Engineer: The target is a Ni,Fe-hydrogenase maturation factor from Bacillota. Its site mixes beta strands, hydrophobic side chains and many acidic residues, so a binder has to cover nonpolar surface without stranding polar groups away from water. Ours is a nanobody, numbered sequentially along the chain, as is the target.

Target sequence: MTTGSGRVTVIGAGNDLLKDEGIGVHVVKTMEGLKLPEDVVLVIGGVSGIDMLEHFESSDRVIIVDAVDAGDTPGAVYRFGPEQVGVLVDEHKTSLHQVDLFDTIKMARFLGHCPETVIIGVQPHDISWGTEPTTVLVSRIPEIIQVVMGEIGVLESSDQC

Starting nanobody: QVQLVESGGGLVQAGGSLRLSCAASRRISYFANMAWFRQAPGKEREFVAKINLRDGSTTYGDSVKGRFTISRDKGKNTVYLQMDSLKPEDTAVYYCAAGFSVLGSDGAGRYKYWGQGTQVTVSS

Predicted starting complex, target first:
């Protein structure tokens, strides 16, 4: 590394034993077969917030791909920033995964780690036991990857932290 | 809480131009997309134009392509719809919408926030 440069970490989050809850993991695994810029790191984040925290510490930008239930048609894709994490989540949320993500972002900010953070959310169809996403979500993986690739190429400044 | 307020509507002769503004209570970069829809009396709400607020790319409904231009005041809270070569069939209430969906149809269901609308009337 000849100069300091931005490190972009793409985290595939979620439980890949619960069909569409694993969509982030499957997207990132698919991206492992792609040619990516040298400053991009792919990470399988699972469901543990503590494991994700180290990437907030070490990255200039974090892109999280995850299942997010926002009450839309299965396969809908969202872009959220840090400001939306606590506001757009329905206060009746029961998913421990979404709570853990919100807590991790808050913890990182508390510790002074404020990488540019974006969440690419995918509306799940079925989160019952299974190792593969539903056909609906599988068919969207190429388009989800294009959304993620677009975020890799865009530099944004955070107004907070 | 997010608010969207449209302005710039009015009466205009066919062939004329009008510029609509949509002021958001937040910087528009808070949203993933902003759009214009319109609704004529007795008709369903129709997609007019969308702008992706990350990359600036735009999408238009077939009935307005080449005549309407959606744009933004980058880094600010306002999106615009420039309407040229207006026709009587463009008469409608125009609504500004904003949301977080980045893939899918251009249907109204993809937008979480809506303005109250501004009337555009095109006379022959």

Analyst: All structures and binding changes here are predictions, not measurements. At the start, the binder's CDR3 makes backbone hydrogen bonds to the target strand at V77 and R79, while CDR1 meets target E83 and Q84. Each trial mutates the best binder so far, called the reference, and is compared with it.

Engineer: In CDR1, A32 only grazes target R79. Is A32G likely to strengthen binding?

Analyst: No, it probably weakens it greatly, and no reliable bound pose emerges. So slight a contact hardly explains that, though glycine may make the loop too flexible.

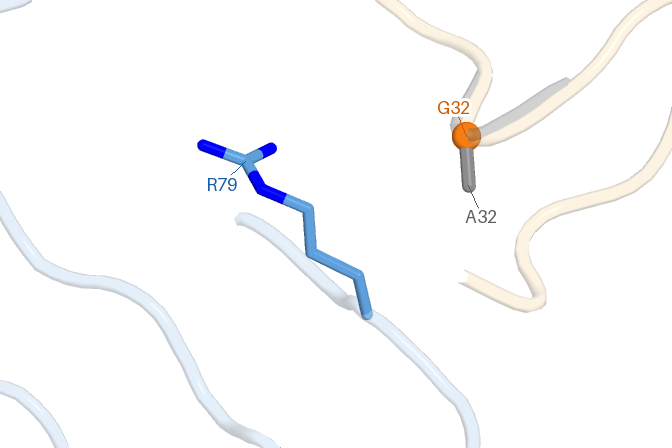
A32G laid onto the earlier pose near target R79, with the old side chain gray, the new residue orange and the target blue. Each close-up shows one of several predicted models, with close polar atoms joined by dashes; the description keeps to bonds found in a majority of the models.

Engineer: Nearby, binder Y30 rests against target E83 and Q84, with a backbone hydrogen bond to Q84. Is Y30F neutral for binding?

Analyst: No, it is predicted to be beneficial and becomes the reference. F30 keeps those contacts and adds target V87, whose nonpolar side chain may prefer a ring without a hydroxyl. Elsewhere, binder Y113 gains a hydrogen bond to target E91, although some packing against target E151 and Y78 goes.

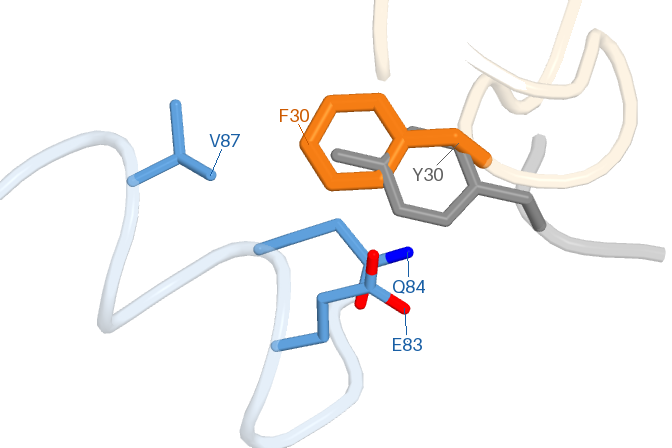
Y30F with target E83, Q84 and V87.

Engineer: In CDR3, F100 contacts target Y78, F80 and Q84 and pairs its backbone with R79. Does F100Y gain or lose affinity?

Analyst: It is predicted to lose a great deal, so F100 stays. The added hydroxyl seems poorly tolerated in this reference, but without a dependable pose there are no contacts to say why.

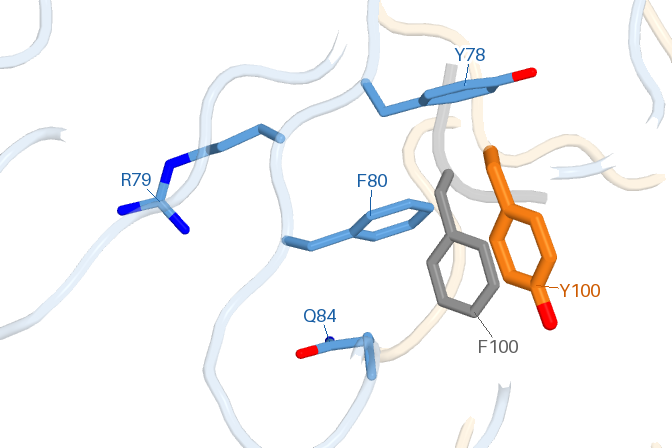
F100Y with target Y78, R79, F80 and Q84.

Engineer: L103, also in CDR3, lies against target V77, E143 and V147. Summarise what L103F does.

Analyst: Predicted binding is reduced. The ring keeps target V77 and E143 but loses V147. Branched leucine probably fits this meeting of strand and helix better than a flat ring does.

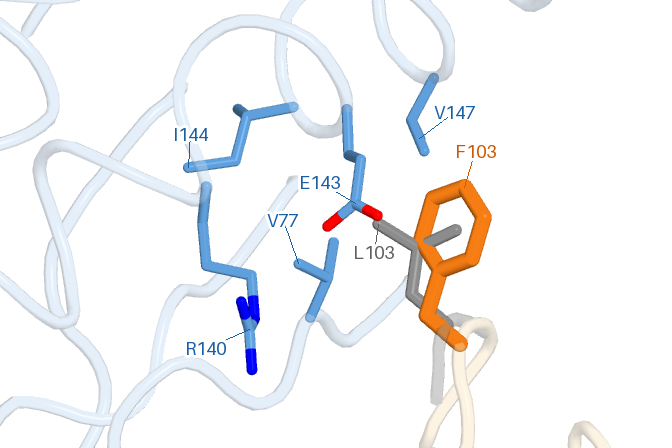
L103F with target V77, E143 and V147.

Engineer: R110 in CDR3 now just brushes target D72. Is R110N likely to strengthen binding?

Analyst: No, it is probably neutral. Asparagine makes no lasting contact, but there seems to be little to lose here. The reference keeps R110.

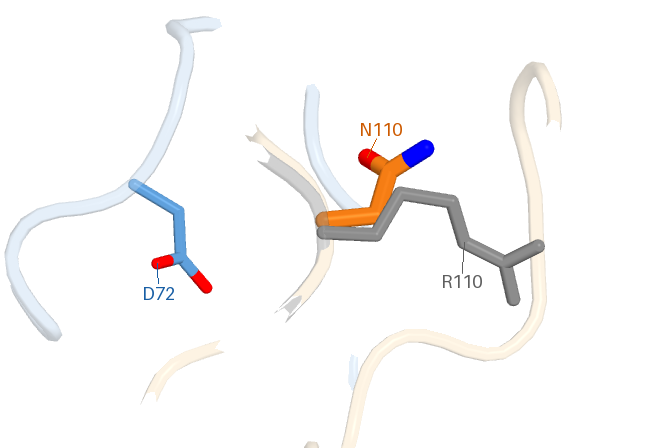
R110N with target D72.

Engineer: N33 in CDR1 has no consistent contact with the target. Is N33I a neutral change?

Analyst: No, it is predicted to help and is carried forward. I33 makes no steady contact either, yet binder S101 and S105 gain hydrogen bonds to target D72, and binder L103 pairs its backbone with target V77. Binder F100 loses its contact with target Y78. The effect looks indirect, with isoleucine perhaps supporting the shape of CDR3.

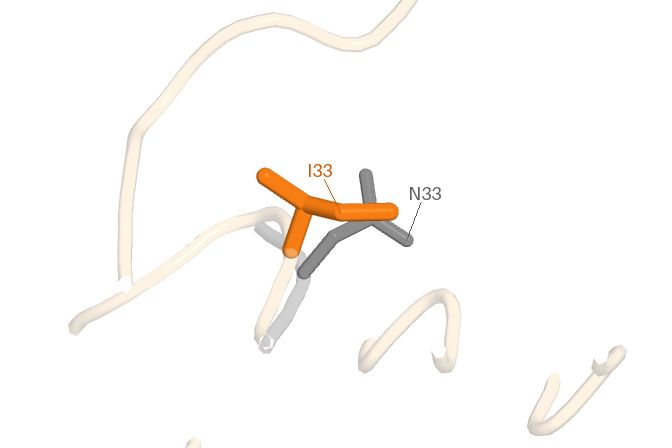
N33I, with no target residue close enough to draw.

Engineer: Binder S101 now hydrogen-bonds to target D72 and touches Y78. Does S101K gain or lose affinity?

Analyst: It loses predicted affinity, despite forming a salt bridge with target D72 and touching A76 and Y78. Binder S105 loses its bond to D72, and binder F100 comes away from target F80. The long side chain may cost its neighbours more than its charge repays.

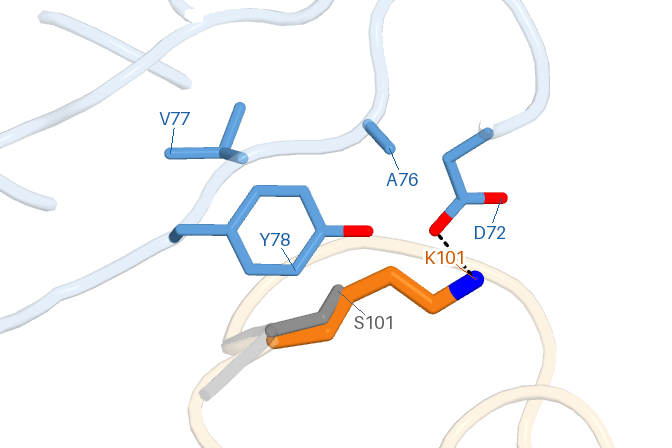
S101K with target D72, A76, V77 and Y78.

Engineer: Binder F30 sits against target E83, Q84 and V87. What follows from reverting it, F30Y, with I33 in place?

Analyst: Weaker binding is predicted, so F30 stays. The target V87 contact disappears, as do the hydrogen bonds from binder S101, L103 and S105. That supports the idea that a hydroxyl suits this patch poorly.

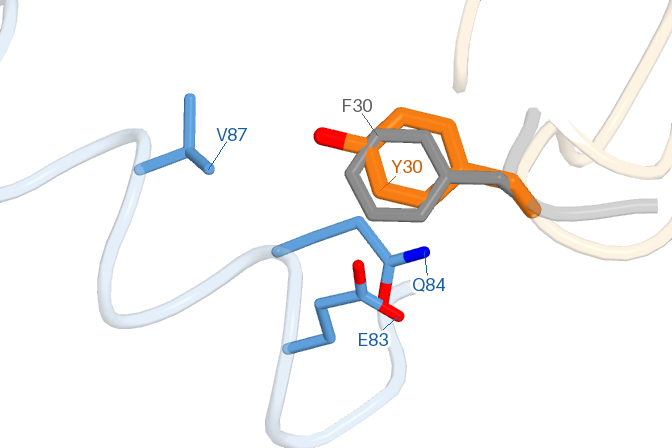
F30Y with target E83, Q84 and V87.

Engineer: In CDR3, V102 contacts target V77 and V147, S105 bonds to target D72, and Y113 bonds to target E91. Are V102Y, S105L and Y113K together likely to strengthen binding?

Analyst: No, they probably weaken it severely, leaving no credible pose. Extra bulk on the strand and the removal of hydrogen-bonding hydroxyls could both matter, but the trial cannot separate them.

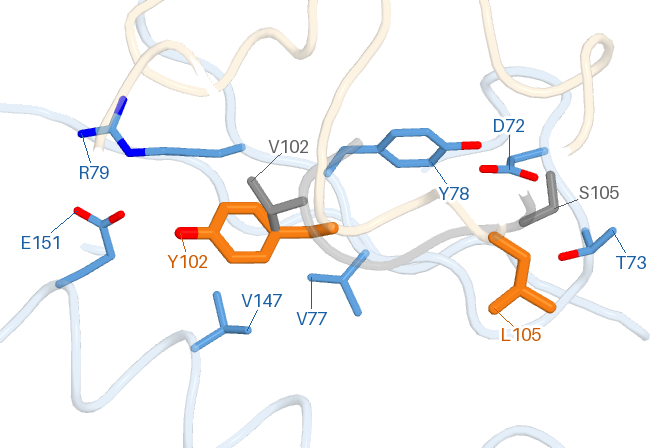
V102Y and S105L laid onto the earlier pose, near target D72, V77 and V147.

Engineer: Binder G104 lightly touches target D72 and A76. Is G104Q neutral?

Analyst: No, it is predicted to be highly detrimental. Glutamine finds no stable partner, while binder S101 loses its bond to target D72 and binder L103 its backbone bond to target V77. The loop may need a conformation that glycine adopts more easily.

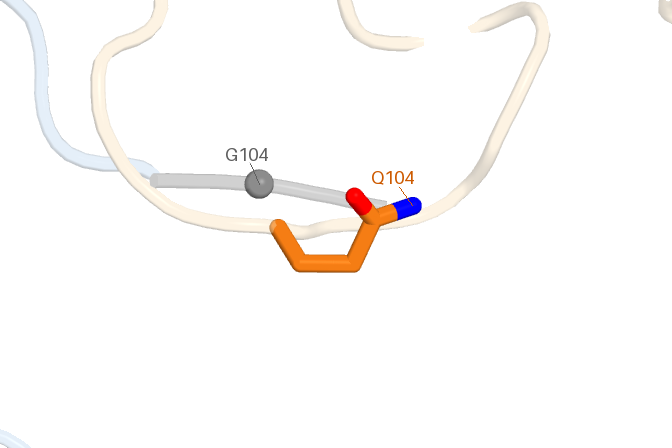
G104Q, with the old binder laid onto the new pose and no target residue close enough to draw.

Engineer: In CDR2, R54 forms salt bridges with target E151 and E156 but lies against the similarly charged target R79. Does R54I gain or lose affinity?

Analyst: Neither; predicted affinity is about the same, and R54 stays. Isoleucine still touches target R79. Losing the salt bridges may be offset by removing the repulsion.

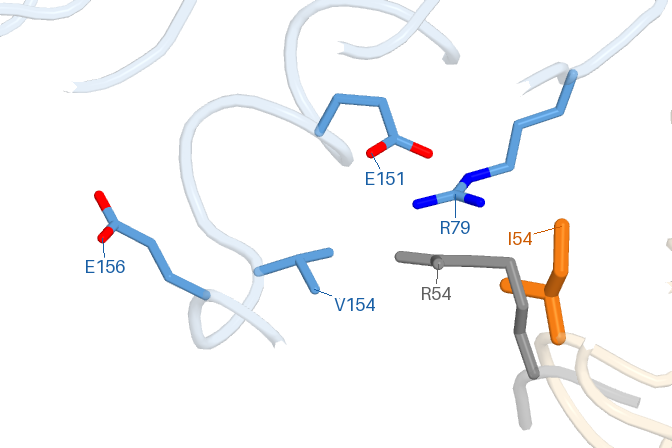
R54I with target R79, E151, V154 and E156.

Engineer: Binder V102 and L103 both pair with the backbone of target V77 and touch V147, while binder K112 contacts target L88 and K93. Summarise the effect of V102W, L103F and K112D together.

Analyst: Computed binding is greatly reduced. The backbone pairing survives, and D112 makes a backbone hydrogen bond with target K93. However, W102 trades packing against target V77 and V147 for R79, and F103 loses target E143. The rings may fit poorly, though no single mutation can be blamed.

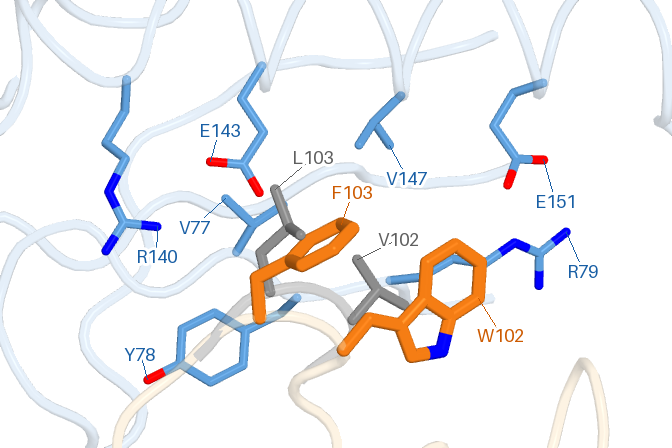
V102W and L103F with target V77, R79, E143 and V147.

Engineer: In the current reference, binder R110 rests against target D72. Is R110N likely to strengthen binding in this setting?

Analyst: No, it probably weakens it. Asparagine scarcely reaches target D72, and binder S101 and S105 both lose their bonds to it. Arginine may support that network, which is absent from the reference in the earlier, neutral trial.

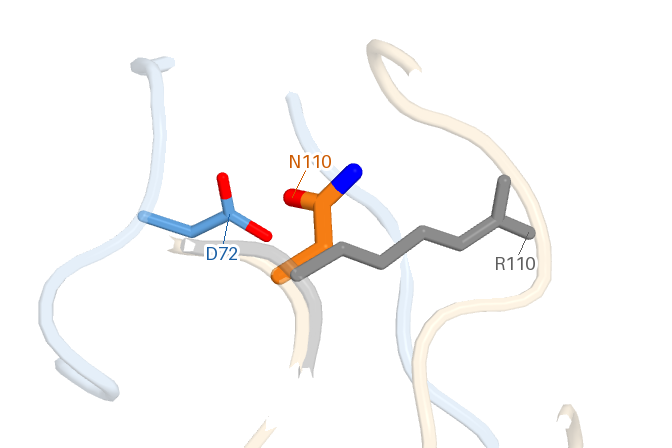
R110N beside target D72.

Engineer: Along the strand, binder F100 touches target F80 and Q84, binder S101 bonds to target D72, and binder L103 covers target V77, E143 and V147. Is combining F100T, S101V and L103M neutral?

Analyst: No, it is predicted to be very damaging, with no trustworthy pose. It removes an aromatic ring, a hydroxyl and leucine's branching at once, and any of these losses might contribute.

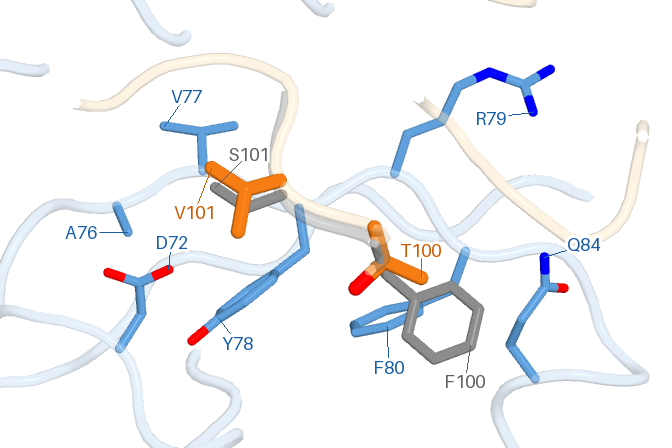
F100T and S101V with target D72, Y78, F80 and Q84.

Engineer: I28 in CDR1 has no steady target contact. Binder F100 touches target F80 and Q84, and binder K112 lies against target L88 and the positive K93. Does the I28L, F100Y and K112N variant gain or lose affinity?

Analyst: It gains predicted affinity and becomes the reference. Y100 keeps the old contacts and adds target Y78, while N112 bonds to the backbone of target A70. Binder S105 adds a backbone bond to target D72 and touches T73. Relief of the lysine repulsion may help, but no mutation is isolated. Since F100Y alone fares so badly in an earlier reference, its effect seems to depend on the surrounding sequence.

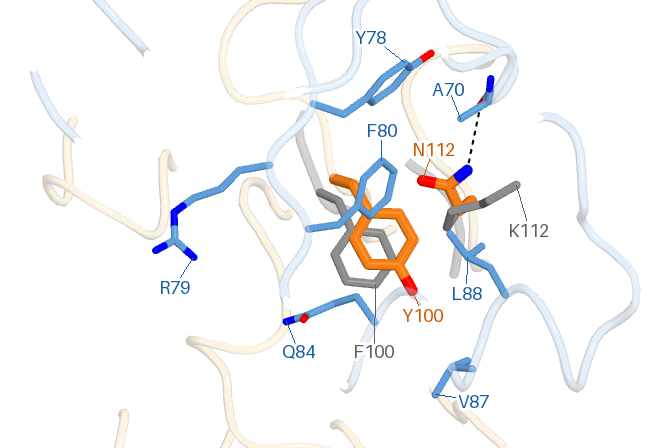
F100Y and K112N with target A70, Y78, F80, Q84 and L88.

Engineer: Binder S101 still bonds to target D72 and touches Y78. What does S101K do to this reference?

Analyst: Modelled binding falls sharply. The salt bridge with target D72 forms again, but binder S105 loses its bonds to that residue, and binder Y100 loses target Y78. Both lysine trials suggest that a small serine lets its neighbours share the aspartate.

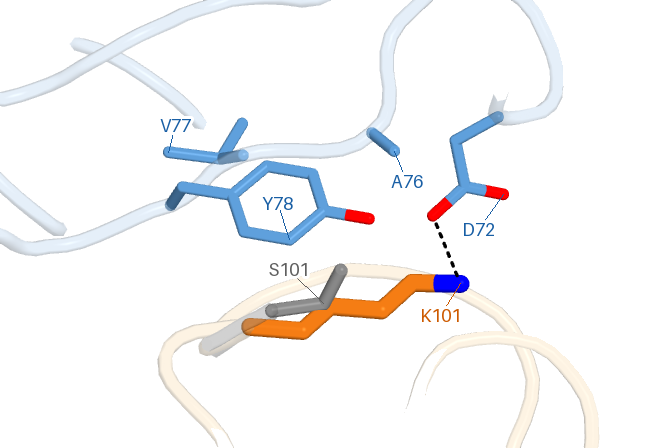
S101K beside target D72, A76, V77 and Y78.

Engineer: Binder L103 retains its contacts with target V77, E143 and V147. Is L103F likely to strengthen binding now?

Analyst: No, it probably weakens it greatly. No reliable pose is available to inspect, but the result agrees with a spot shaped better for leucine.

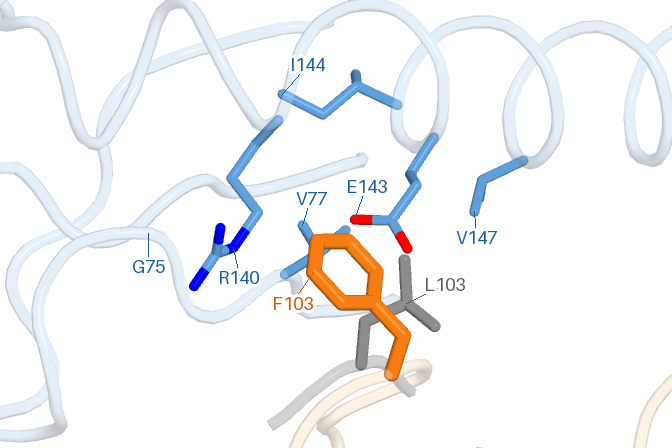
L103F with target V77, R140, E143, I144 and V147.

Engineer: Binder F30 still lies against target E83, Q84 and V87. Is F30E neutral?

Analyst: No, it is expected to be detrimental. Glutamate hydrogen-bonds to target Q84 but loses V87 and brings a negative charge close to E83. Repulsion and lost nonpolar contact probably outweigh that bond.

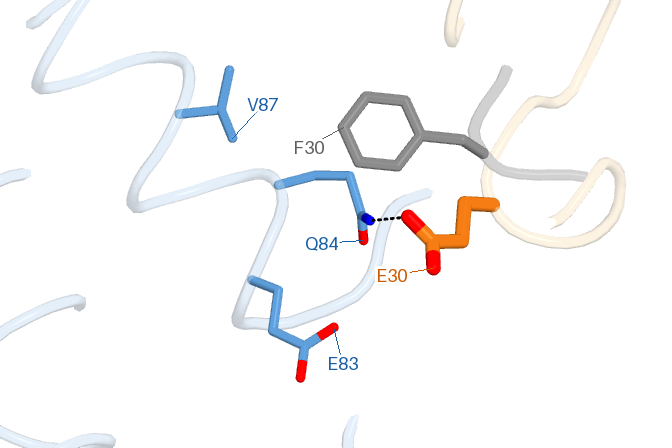
F30E with target E83, Q84 and V87.

Engineer: Which design is best overall?

Analyst: The one carrying I28L, Y30F, N33I, F100Y and K112N. It is predicted to bind far better than the start, with a confidently modelled interface.

Final nanobody: QVQLVESGGGLVQAGGSLRLSCAASRRLSFFAIMAWFRQAPGKEREFVAKINLRDGSTTYGDSVKGRFTISRDKGKNTVYLQMDSLKPEDTAVYYCAAGYSVLGSDGAGRYNYWGQGTQVTVSS

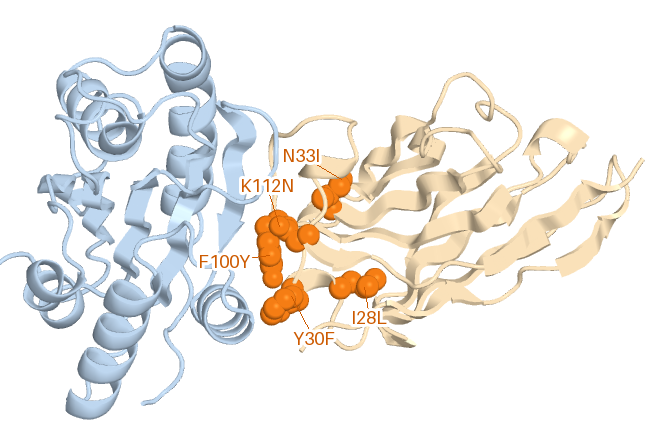
The final complex, with the target pale blue, the binder pale orange and side chains that differ from the start as orange spheres.

Engineer: So what does this target want from a binder?

Analyst: The predictions favor a CDR3 that pairs its backbone with target V77 and R79. On the binder, that goes with an aromatic ring at 100, with tyrosine favored only alongside other mutations, aliphatic V102 and L103 against target V77 and V147, and glycine at 104. Target D72 is best served by the binder's small hydroxyls at S101 and S105, with R110 beside them.

In CDR1, the predictions favor phenylalanine at 30 to reach target V87, and isoleucine at 33, apparently as indirect support. Binder N112 and Y113 supply hydrogen bonds whose separate value is untested, while position 54 accepts arginine or isoleucine. The changes to avoid are lysine at 101, an aromatic ring at 103 and possibly 102, glutamine at 104, glycine at 32, and a hydroxyl or negative charge at 30. Even on this acidic surface, a new salt bridge is not predicted to pay when it displaces neighbouring hydrogen bonds and packing.